Reading the interface between a minibinder and CinA

The starting design is a 70-residue minibinder that lays its beta strands across a mostly helical patch of its target, the damage-inducible protein CinA from Hyphomicrobiales. All structures and outcomes here are computed rather than measured, and real binding may differ.

Target sequence: MEKVPSENDIVARANAVMRRLTHARLSVITAESCSGGLVCAVLSQAEGAGSSLQGGFIAYTKQQKEMSLGVPAALLAEVGSVAPEVARLMAEGALARSPADIALVLTGVVGPAEDEDGNPVGRVVFACGTREEAIGAETKEFGDIGPEDLRRLVVMHSLELLDGKITGLATGRDA

Starting binder sequence: MEAKQLIYLLKLPDGRYKLIILSRKKGKKSFEVNVFYSKDLEELKKKTEEVAKEARKEGYEVFVKMKVDN

Computed backbone of the complex, before any changes:
């Protein structure tokens, strides 16, 4: 059973991740759809945000994903908003428009119904990466557990991905 | 599904250009993503023509969009 994090759990994780970003001298930019900017907001509250949080994009609609992040409209028409290719290109787009080292990206469905492309509630695709790699994407199925709980799981998973990316970059940079 | 290629050439806020080449082989559901950056628009235009020509020769349906003019 996947436990829905408390607000305190999220705050603690955000502070820990931000400390690691700051110590590694890394910065992050977000690109969010269904979370409405909540990942960026959570990170902004952490100590060190002024030095390590570059900012974030909110690209809720297909049109805004194209306009803000350069995700091709024809791709969105072919595969929908919730697809690995789209998350990768949202990350690439954010990095191309920012001096940040890391893009942390998500696109998904929080409800109350499936999206216009037939993606079920609770499906969220994440991407987290840098300009120096082929950015991977991960699809999670959280289920239709209600929008408030779902957003908390989405935020926590985003922070976990960011935390793991910091670890991978520290190892790779020292090599 | 049919072989399809989507090519986008975009101007970035920092003055560079970005070329996105999305290729879906016949029978596949997902697109392979390739991204290129350059300050030289003509270099990317030439690459676009080259890639599109080869893809059409190989049976791809090719869509090209350029958003490099204001």
């Amino acid at each position: 059973m996947e436990k829905v994090p408390s607000e305190n759990d999220i705050v603690a994780r955000a502070n820990a991740v931000m400390r690691r970003l700051t110590h590694a001298r890394l910065s992050v930019i977000t690109a969010e759809s269904c979370s409405g900017g909540l990942v960026c907001a959570v990170l902004s509250q952490a100590e060190g945000a002024g030095s390590s949080l570059q900012g974030g994009f909110i690209a809720y609609t297909k049109q805004q994903k194209e306009m803000s992040l350069g995700v091709p409209a024809a791709l969105l028409a072919e595969v929908g908003s919730v697809a690995p290719e789209v998350a990768r290109l949202m990350a690439e787009g954010a990095l191309a428009r920012s001096p940040a080292d890391i893009a942390l990206v998500l696109t998904g469905v929080v409800g109350p119904a499936e999206d216009e492309d037939g993606n079920p509630v609770g499906r969220v695709v994440f991407a987290c990466g840098t300009r120096e790699e082929a950015i991977g994407a991960e699809t999670k199925e959280f289920g239709d557990i209600g929008p408030e709980d779902l957003r908390r799981l989405v935020v926590m998973h985003s922070l976990e991905l960011l935390d793991g990316k910091i670890t991978g970059l520290a190892t790779g940079r020292d090599a | 599904m049919e072989a399809k290629q989507l090519i986008y050439l975009l101007k970035l806020p920092d003055g560079r250009y970005k070329l996105i080449i999305l290729s879906r082989k016949k029978g596949k559901k997902s697109f392979e993503v390739n991204v290129f950056y350059s300050k030289d628009l003509e270099e990317l235009k030439k690459k676009t023509e080259e890639v599109a020509k080869e893809a059409r020769k190989e049976g791809y349906e090719v869509f090209v969009k350029m958003k490099v003019d204001n």

The binder's Leu6, Ile20, Leu22, Phe31 and Val33 cover a nonpolar surface that includes the target's Pro72, Leu75, Val79 and Leu89. Around it, binder Lys4 and Arg24 form salt bridges with target Glu78, and binder Lys67 pairs with target Glu66. Each mutant is made from the best design so far, the template, and judged against it.

What is your call on R16L: keep, cut or indifferent? Cut; predicted binding worsens. Arg16, on the binder's second strand, only grazes target Ala96, and leucine finds no lasting partner. Binder Val35 gains contact with target Glu92, but binder Leu6, Leu12 and Pro13 let go of target Ala74, Ala96 and Arg97, so the cost may be indirect.

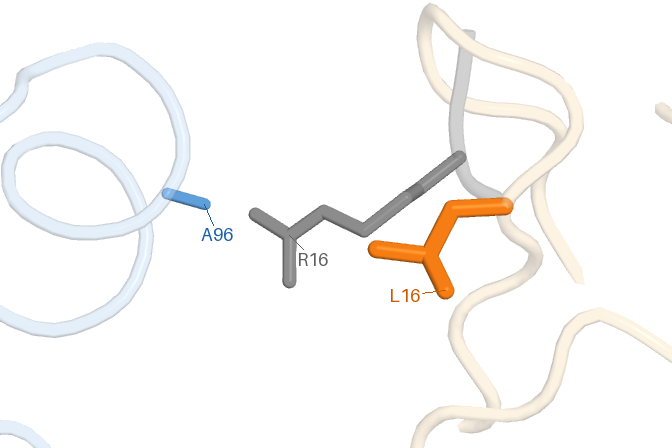
R16L near target Ala96, with the old side chain gray, the new one orange and the target blue. Dashes in these pictures mark polar contacts in a single prediction; the text follows the consensus of the predictions, so the two can differ.

If we introduce L10Q, should the binder improve? Yes, improvement is expected. Leu10, on the first strand, rests against Gly70 in a target loop. Glutamine keeps that contact and adds a hydrogen bond to the glycine's backbone, probably satisfying a polar group that leucine can only cover. This mutant becomes the template.

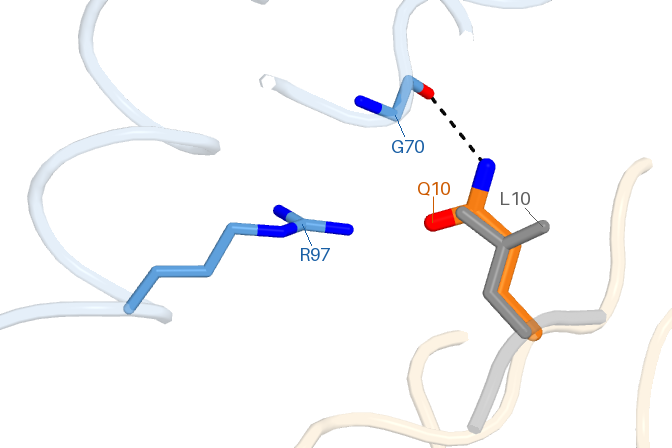
L10Q with target Gly70 and Arg97.

What happens to binding in the F31Q+V33E mutant? It is predicted to fall sharply. In the template, the binder's loop residue Phe31 lies against target Leu75, Glu78, Val79 and Glu85, while Val33 on its third strand meets target Glu85, Arg88 and Leu89. The mutant cannot be placed reliably on the target. Lost nonpolar cover and a new negative charge near Glu85 are plausible causes, but we cannot separate them.

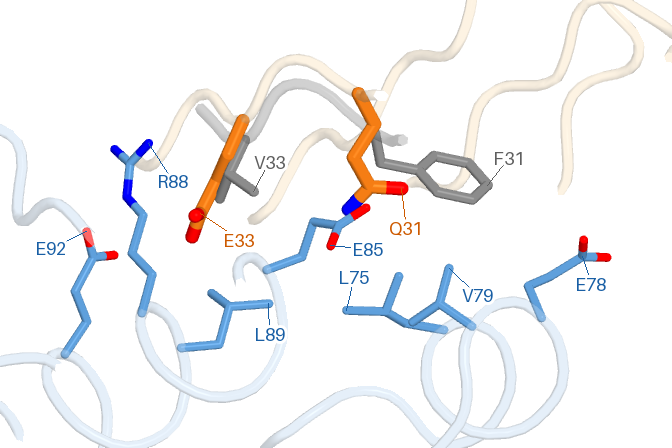
F31Q+V33E laid onto the template's pose, with target residues including Leu75, Val79, Glu85 and Leu89.

How would you characterise the impact of S30Y on the bound state? The modelled complex is destabilised. Ser30, in a binder loop, just brushes target Glu85. Tyrosine settles against Pro84 and Glu85, and binder Gln10 gains a hydrogen bond to target Arg97. These added contacts do not explain the decline.

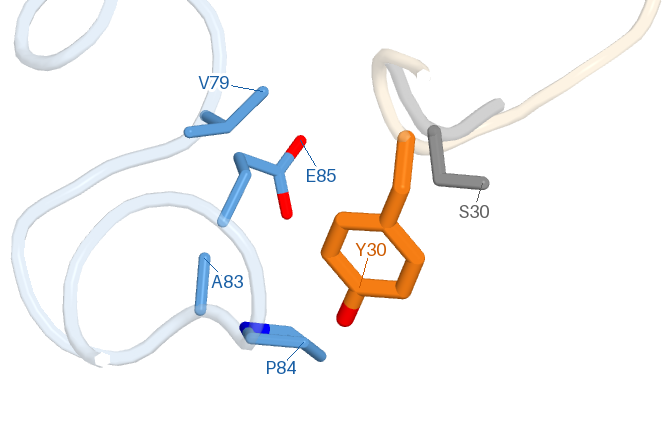
S30Y with target Val79, Ala83, Pro84 and Glu85.

If the binder carries Q10M+F31Y, does binding get stronger? No, it is predicted to weaken greatly. Methionine gives up the hydrogen bond to target Gly70. Tyrosine keeps the ring's contacts and adds a hydrogen bond to target Glu78, yet the first strand loosens: binder Leu6 leaves target Ala74 and Leu75, and binder Tyr8 loses its bond to the Ala74 backbone. Either replacement, or both, could be responsible.

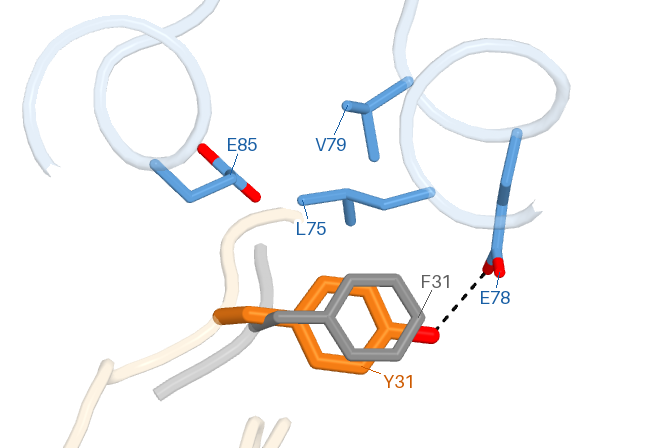
F31Y with target Leu75, Glu78, Val79 and Glu85.

Is binding better after L22N, or not? It is predicted to be worse. Leu22, on the second strand, touches target Pro72 and Leu75, whereas asparagine reaches only Leu75. A polar amide probably suits this greasy surface poorly, and new polar links from binder Gln10 and Lys65 to target Arg97 and Glu66 do not make up the difference.

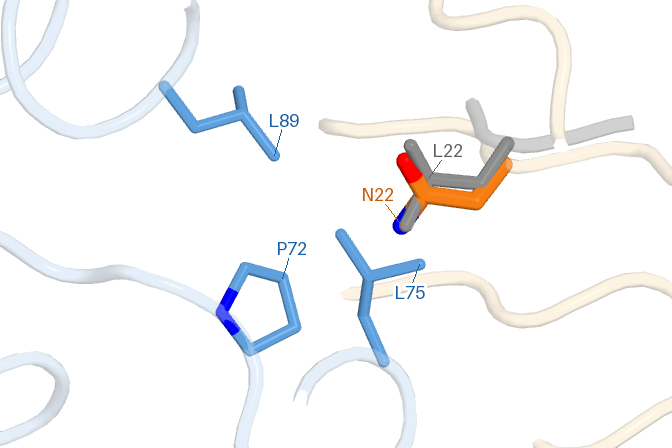
L22N with target Pro72, Leu75 and Leu89.

Would you keep R24Y, cut it, or call it indifferent? Cut; computed binding is far worse. Arg24, on the second strand, forms a salt bridge with target Glu78, while the uncharged tyrosine holds on to nothing. Binder Ser30 gains contact with target Glu85, but losing the charge pair seems to matter more.

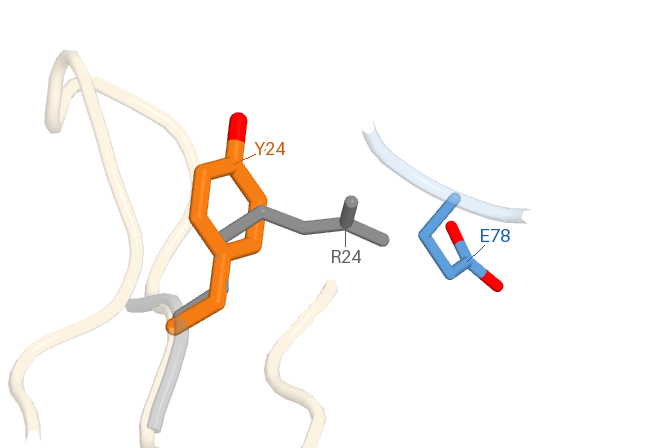
R24Y with target Glu78.

Should we expect R16Q to improve the binder? No, expect a decline. Glutamine loses the arginine's faint contact with target Ala96, and no other contact changes. Both a nonpolar and a neutral polar replacement have now fallen short here. The positive charge may matter, though the contacts do not show how.

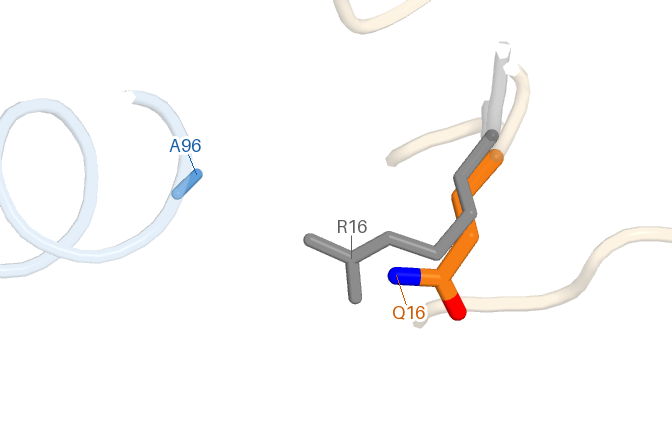
R16Q with target Ala96.

Where does binding go with Y8Q+F63E? It is predicted to go up. On the first strand, Tyr8 lies against target Pro72 and Ala74 and bonds to the Ala74 backbone; glutamine keeps only the Pro72 contact. On the fourth strand, Phe63 has no stable partner, and glutamate merely skims target Ala74. The contacts do not account for the gain, and neither replacement can be credited alone. Both join L10Q in the template.

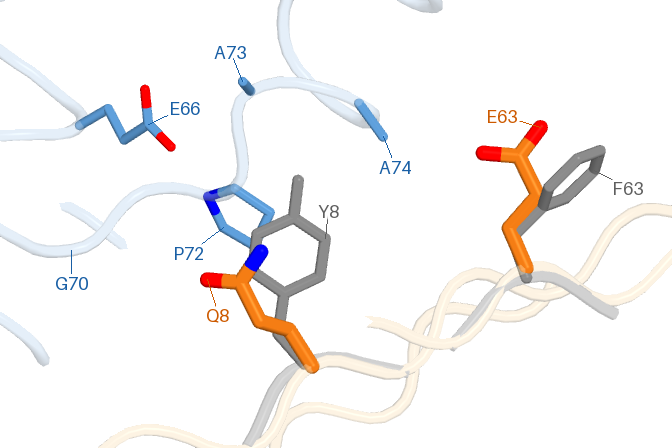
Y8Q+F63E with target Glu66, Gly70, Pro72, Ala73 and Ala74.

What does R24E do to the bound state? It is predicted to destabilise it. The salt bridge to target Glu78 disappears, and glutamate, which shares that residue's charge, makes no lasting contact. Together with the tyrosine mutant, this suggests that the binder benefits from a positive side chain here.

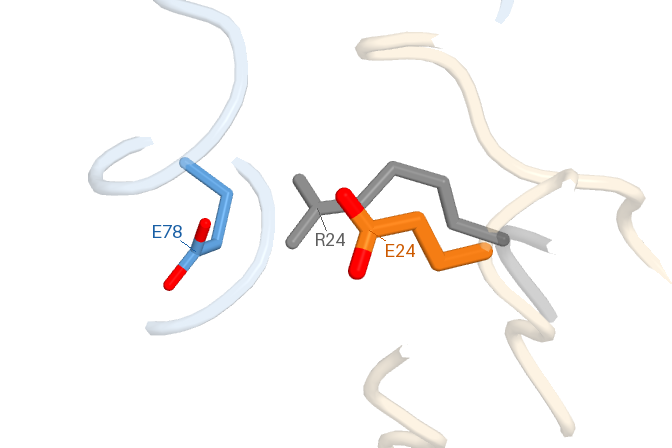
R24E with target Glu78.

Would a binder carrying L22Y+F31Y hold the target more tightly? No, modelled binding is much weaker, and the binder sits differently. Leu22 covers target Pro72, Leu75 and Leu89 in the template, but Tyr22 ends up on Ala96. Binder Tyr31 leaves the patch around target Val79 and bonds through its backbone to Arg97. Since the earlier F31Y-containing mutant keeps its ring in place, crowding at position 22 is a reasonable suspect, though it is not tested alone.

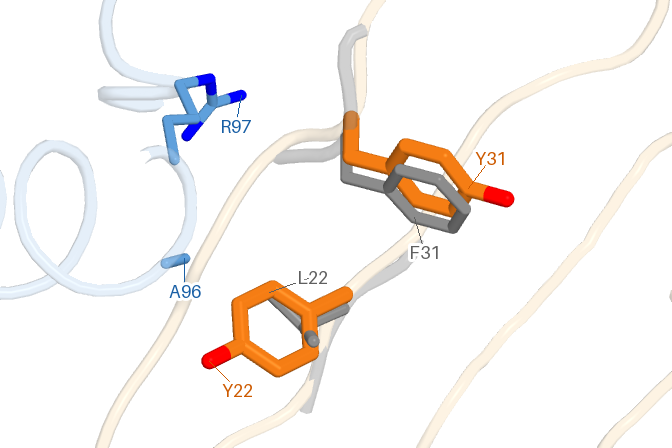
L22Y+F31Y with target Ala96 and Arg97, the old binder laid onto the new pose.

Does K18Q leave binding better, or not? Better, by prediction. Lys18, on the second strand, holds a positive charge close to target Arg97. Neutral glutamine lightly touches target Glu92, Ala96 and Arg97, and binder Val35 comes to rest on Glu92. Relief of charge repulsion is the likely benefit, and K18Q enters the template.

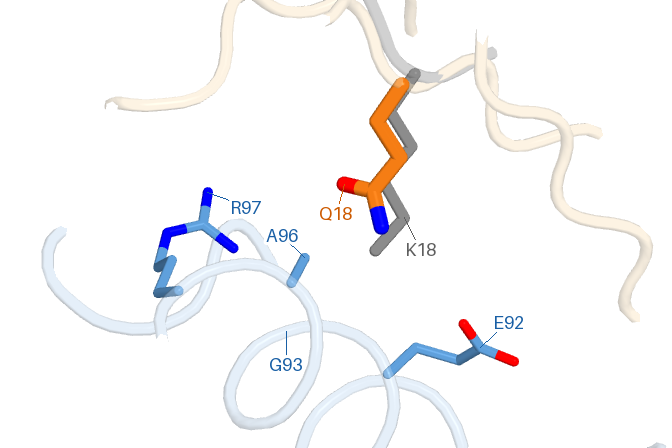
K18Q with target Glu92, Gly93, Ala96 and Arg97.

And K67N: keep, cut or indifferent? Indifferent; predicted binding is about level, so the template stays. The fourth strand loses its salt bridge to target Glu66. Meanwhile binder Gln8 takes over the hydrogen bond to the target's Gly70 backbone, and binder Gln10 turns to target Arg97. This rearrangement may offset the loss.

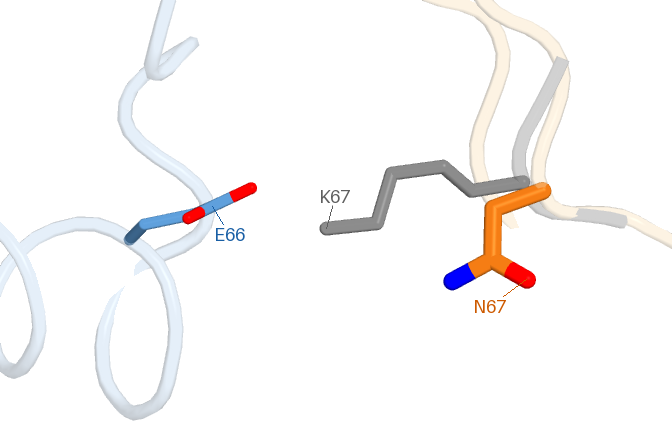
K67N with target Glu66.

If we introduce F31N, should the binder improve? No, a decline is expected. Asparagine stays against target Glu85 and adds a side-chain hydrogen bond to it, but loses the ring's contacts with target Leu75, Glu78 and Val79. Binder Lys4 also stops packing against Glu78, and binder Leu6 trades Leu75 for target Pro72. The new hydrogen bond seems a poor exchange for broad nonpolar cover.

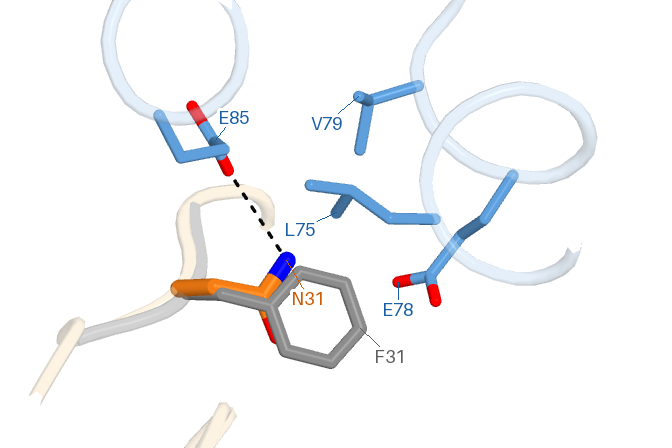
F31N with target Leu75, Glu78, Val79 and Glu85.

What happens to binding in the Q10L+T48V mutant? It is predicted to stay about the same. Leucine loses the hydrogen bond to target Gly70 and only grazes that residue and Arg97, while position 48, in the binder's helix, has no regular target contact before or after. Binder Gln8 again picks up the Gly70 bond, which may explain why glutamine at position 10 seems to matter less than it does beside Tyr8. Neither replacement is carried forward.

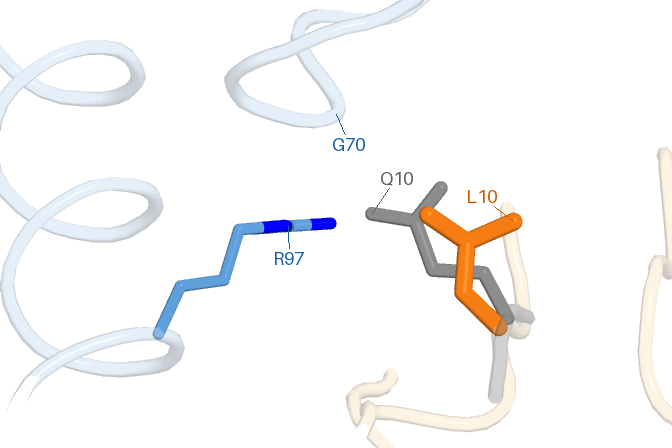
Q10L with target Gly70 and Arg97.

How would you describe the effect of L12A+I20V on the bound state? The modelled complex is strongly destabilised. On the first strand, alanine loses the contact that Leu12 makes with target Ala96, although binder Pro13 now rests there. On the second, valine still meets target Pro72 and Leu89 as Ile20 does, but binder Leu22 leaves Pro72, and binder Tyr37 loses its hydrogen bond to target Glu92. The smaller side chains probably loosen the fit, though we cannot apportion the cost between them.

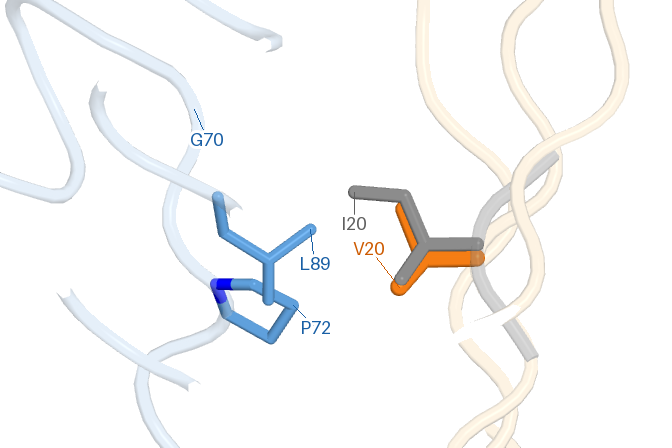
I20V with target Gly70, Pro72 and Leu89.

The best design overall carries Y8Q+L10Q+K18Q+F63E. It is predicted to bind far better than the starting design, and its interface is modelled with confidence.

Final binder sequence: MEAKQLIQLQKLPDGRYQLIILSRKKGKKSFEVNVFYSKDLEELKKKTEEVAKEARKEGYEVEVKMKVDN

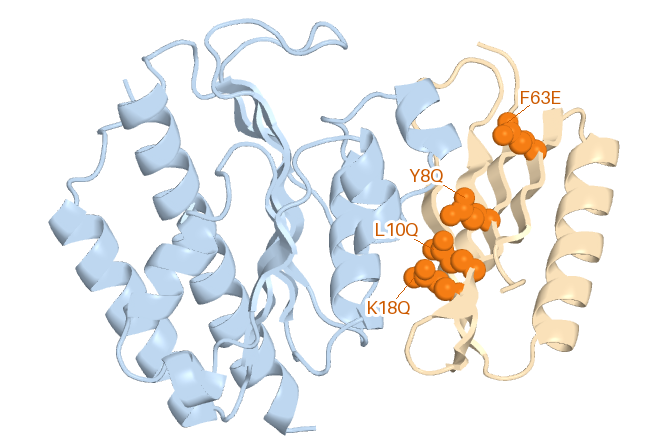
The final complex, target pale blue and binder pale orange, with the side chains that differ from the start as orange spheres.

So what does this target want from a binder? The predictions favour a nonpolar centre, with binder Leu6, Ile20, Leu22, Phe31 and Val33 over target Pro72, Leu75, Val79 and Leu89, and binder Leu12 and Tyr37 extending the cover to target Ala96. At the rim they favour arginine at binder position 24 to pair with target Glu78, a neutral polar side chain at 18 beside target Arg97, and a glutamine at 10 or 8 that bonds to the target's Gly70 backbone. They also prefer keeping binder Arg16 and Ser30, for reasons the contacts leave unclear, while the salt bridge from binder Lys67 appears dispensable.

The same predictions argue against small polar side chains at binder positions 22 and 31, against removing or reversing the charge at 24, and against lysine at 18. Tyrosine at 22 or 31, methionine at 10, glutamate at 33 and smaller side chains at 12 and 20 also call for caution, although each is tested only as part of a pair.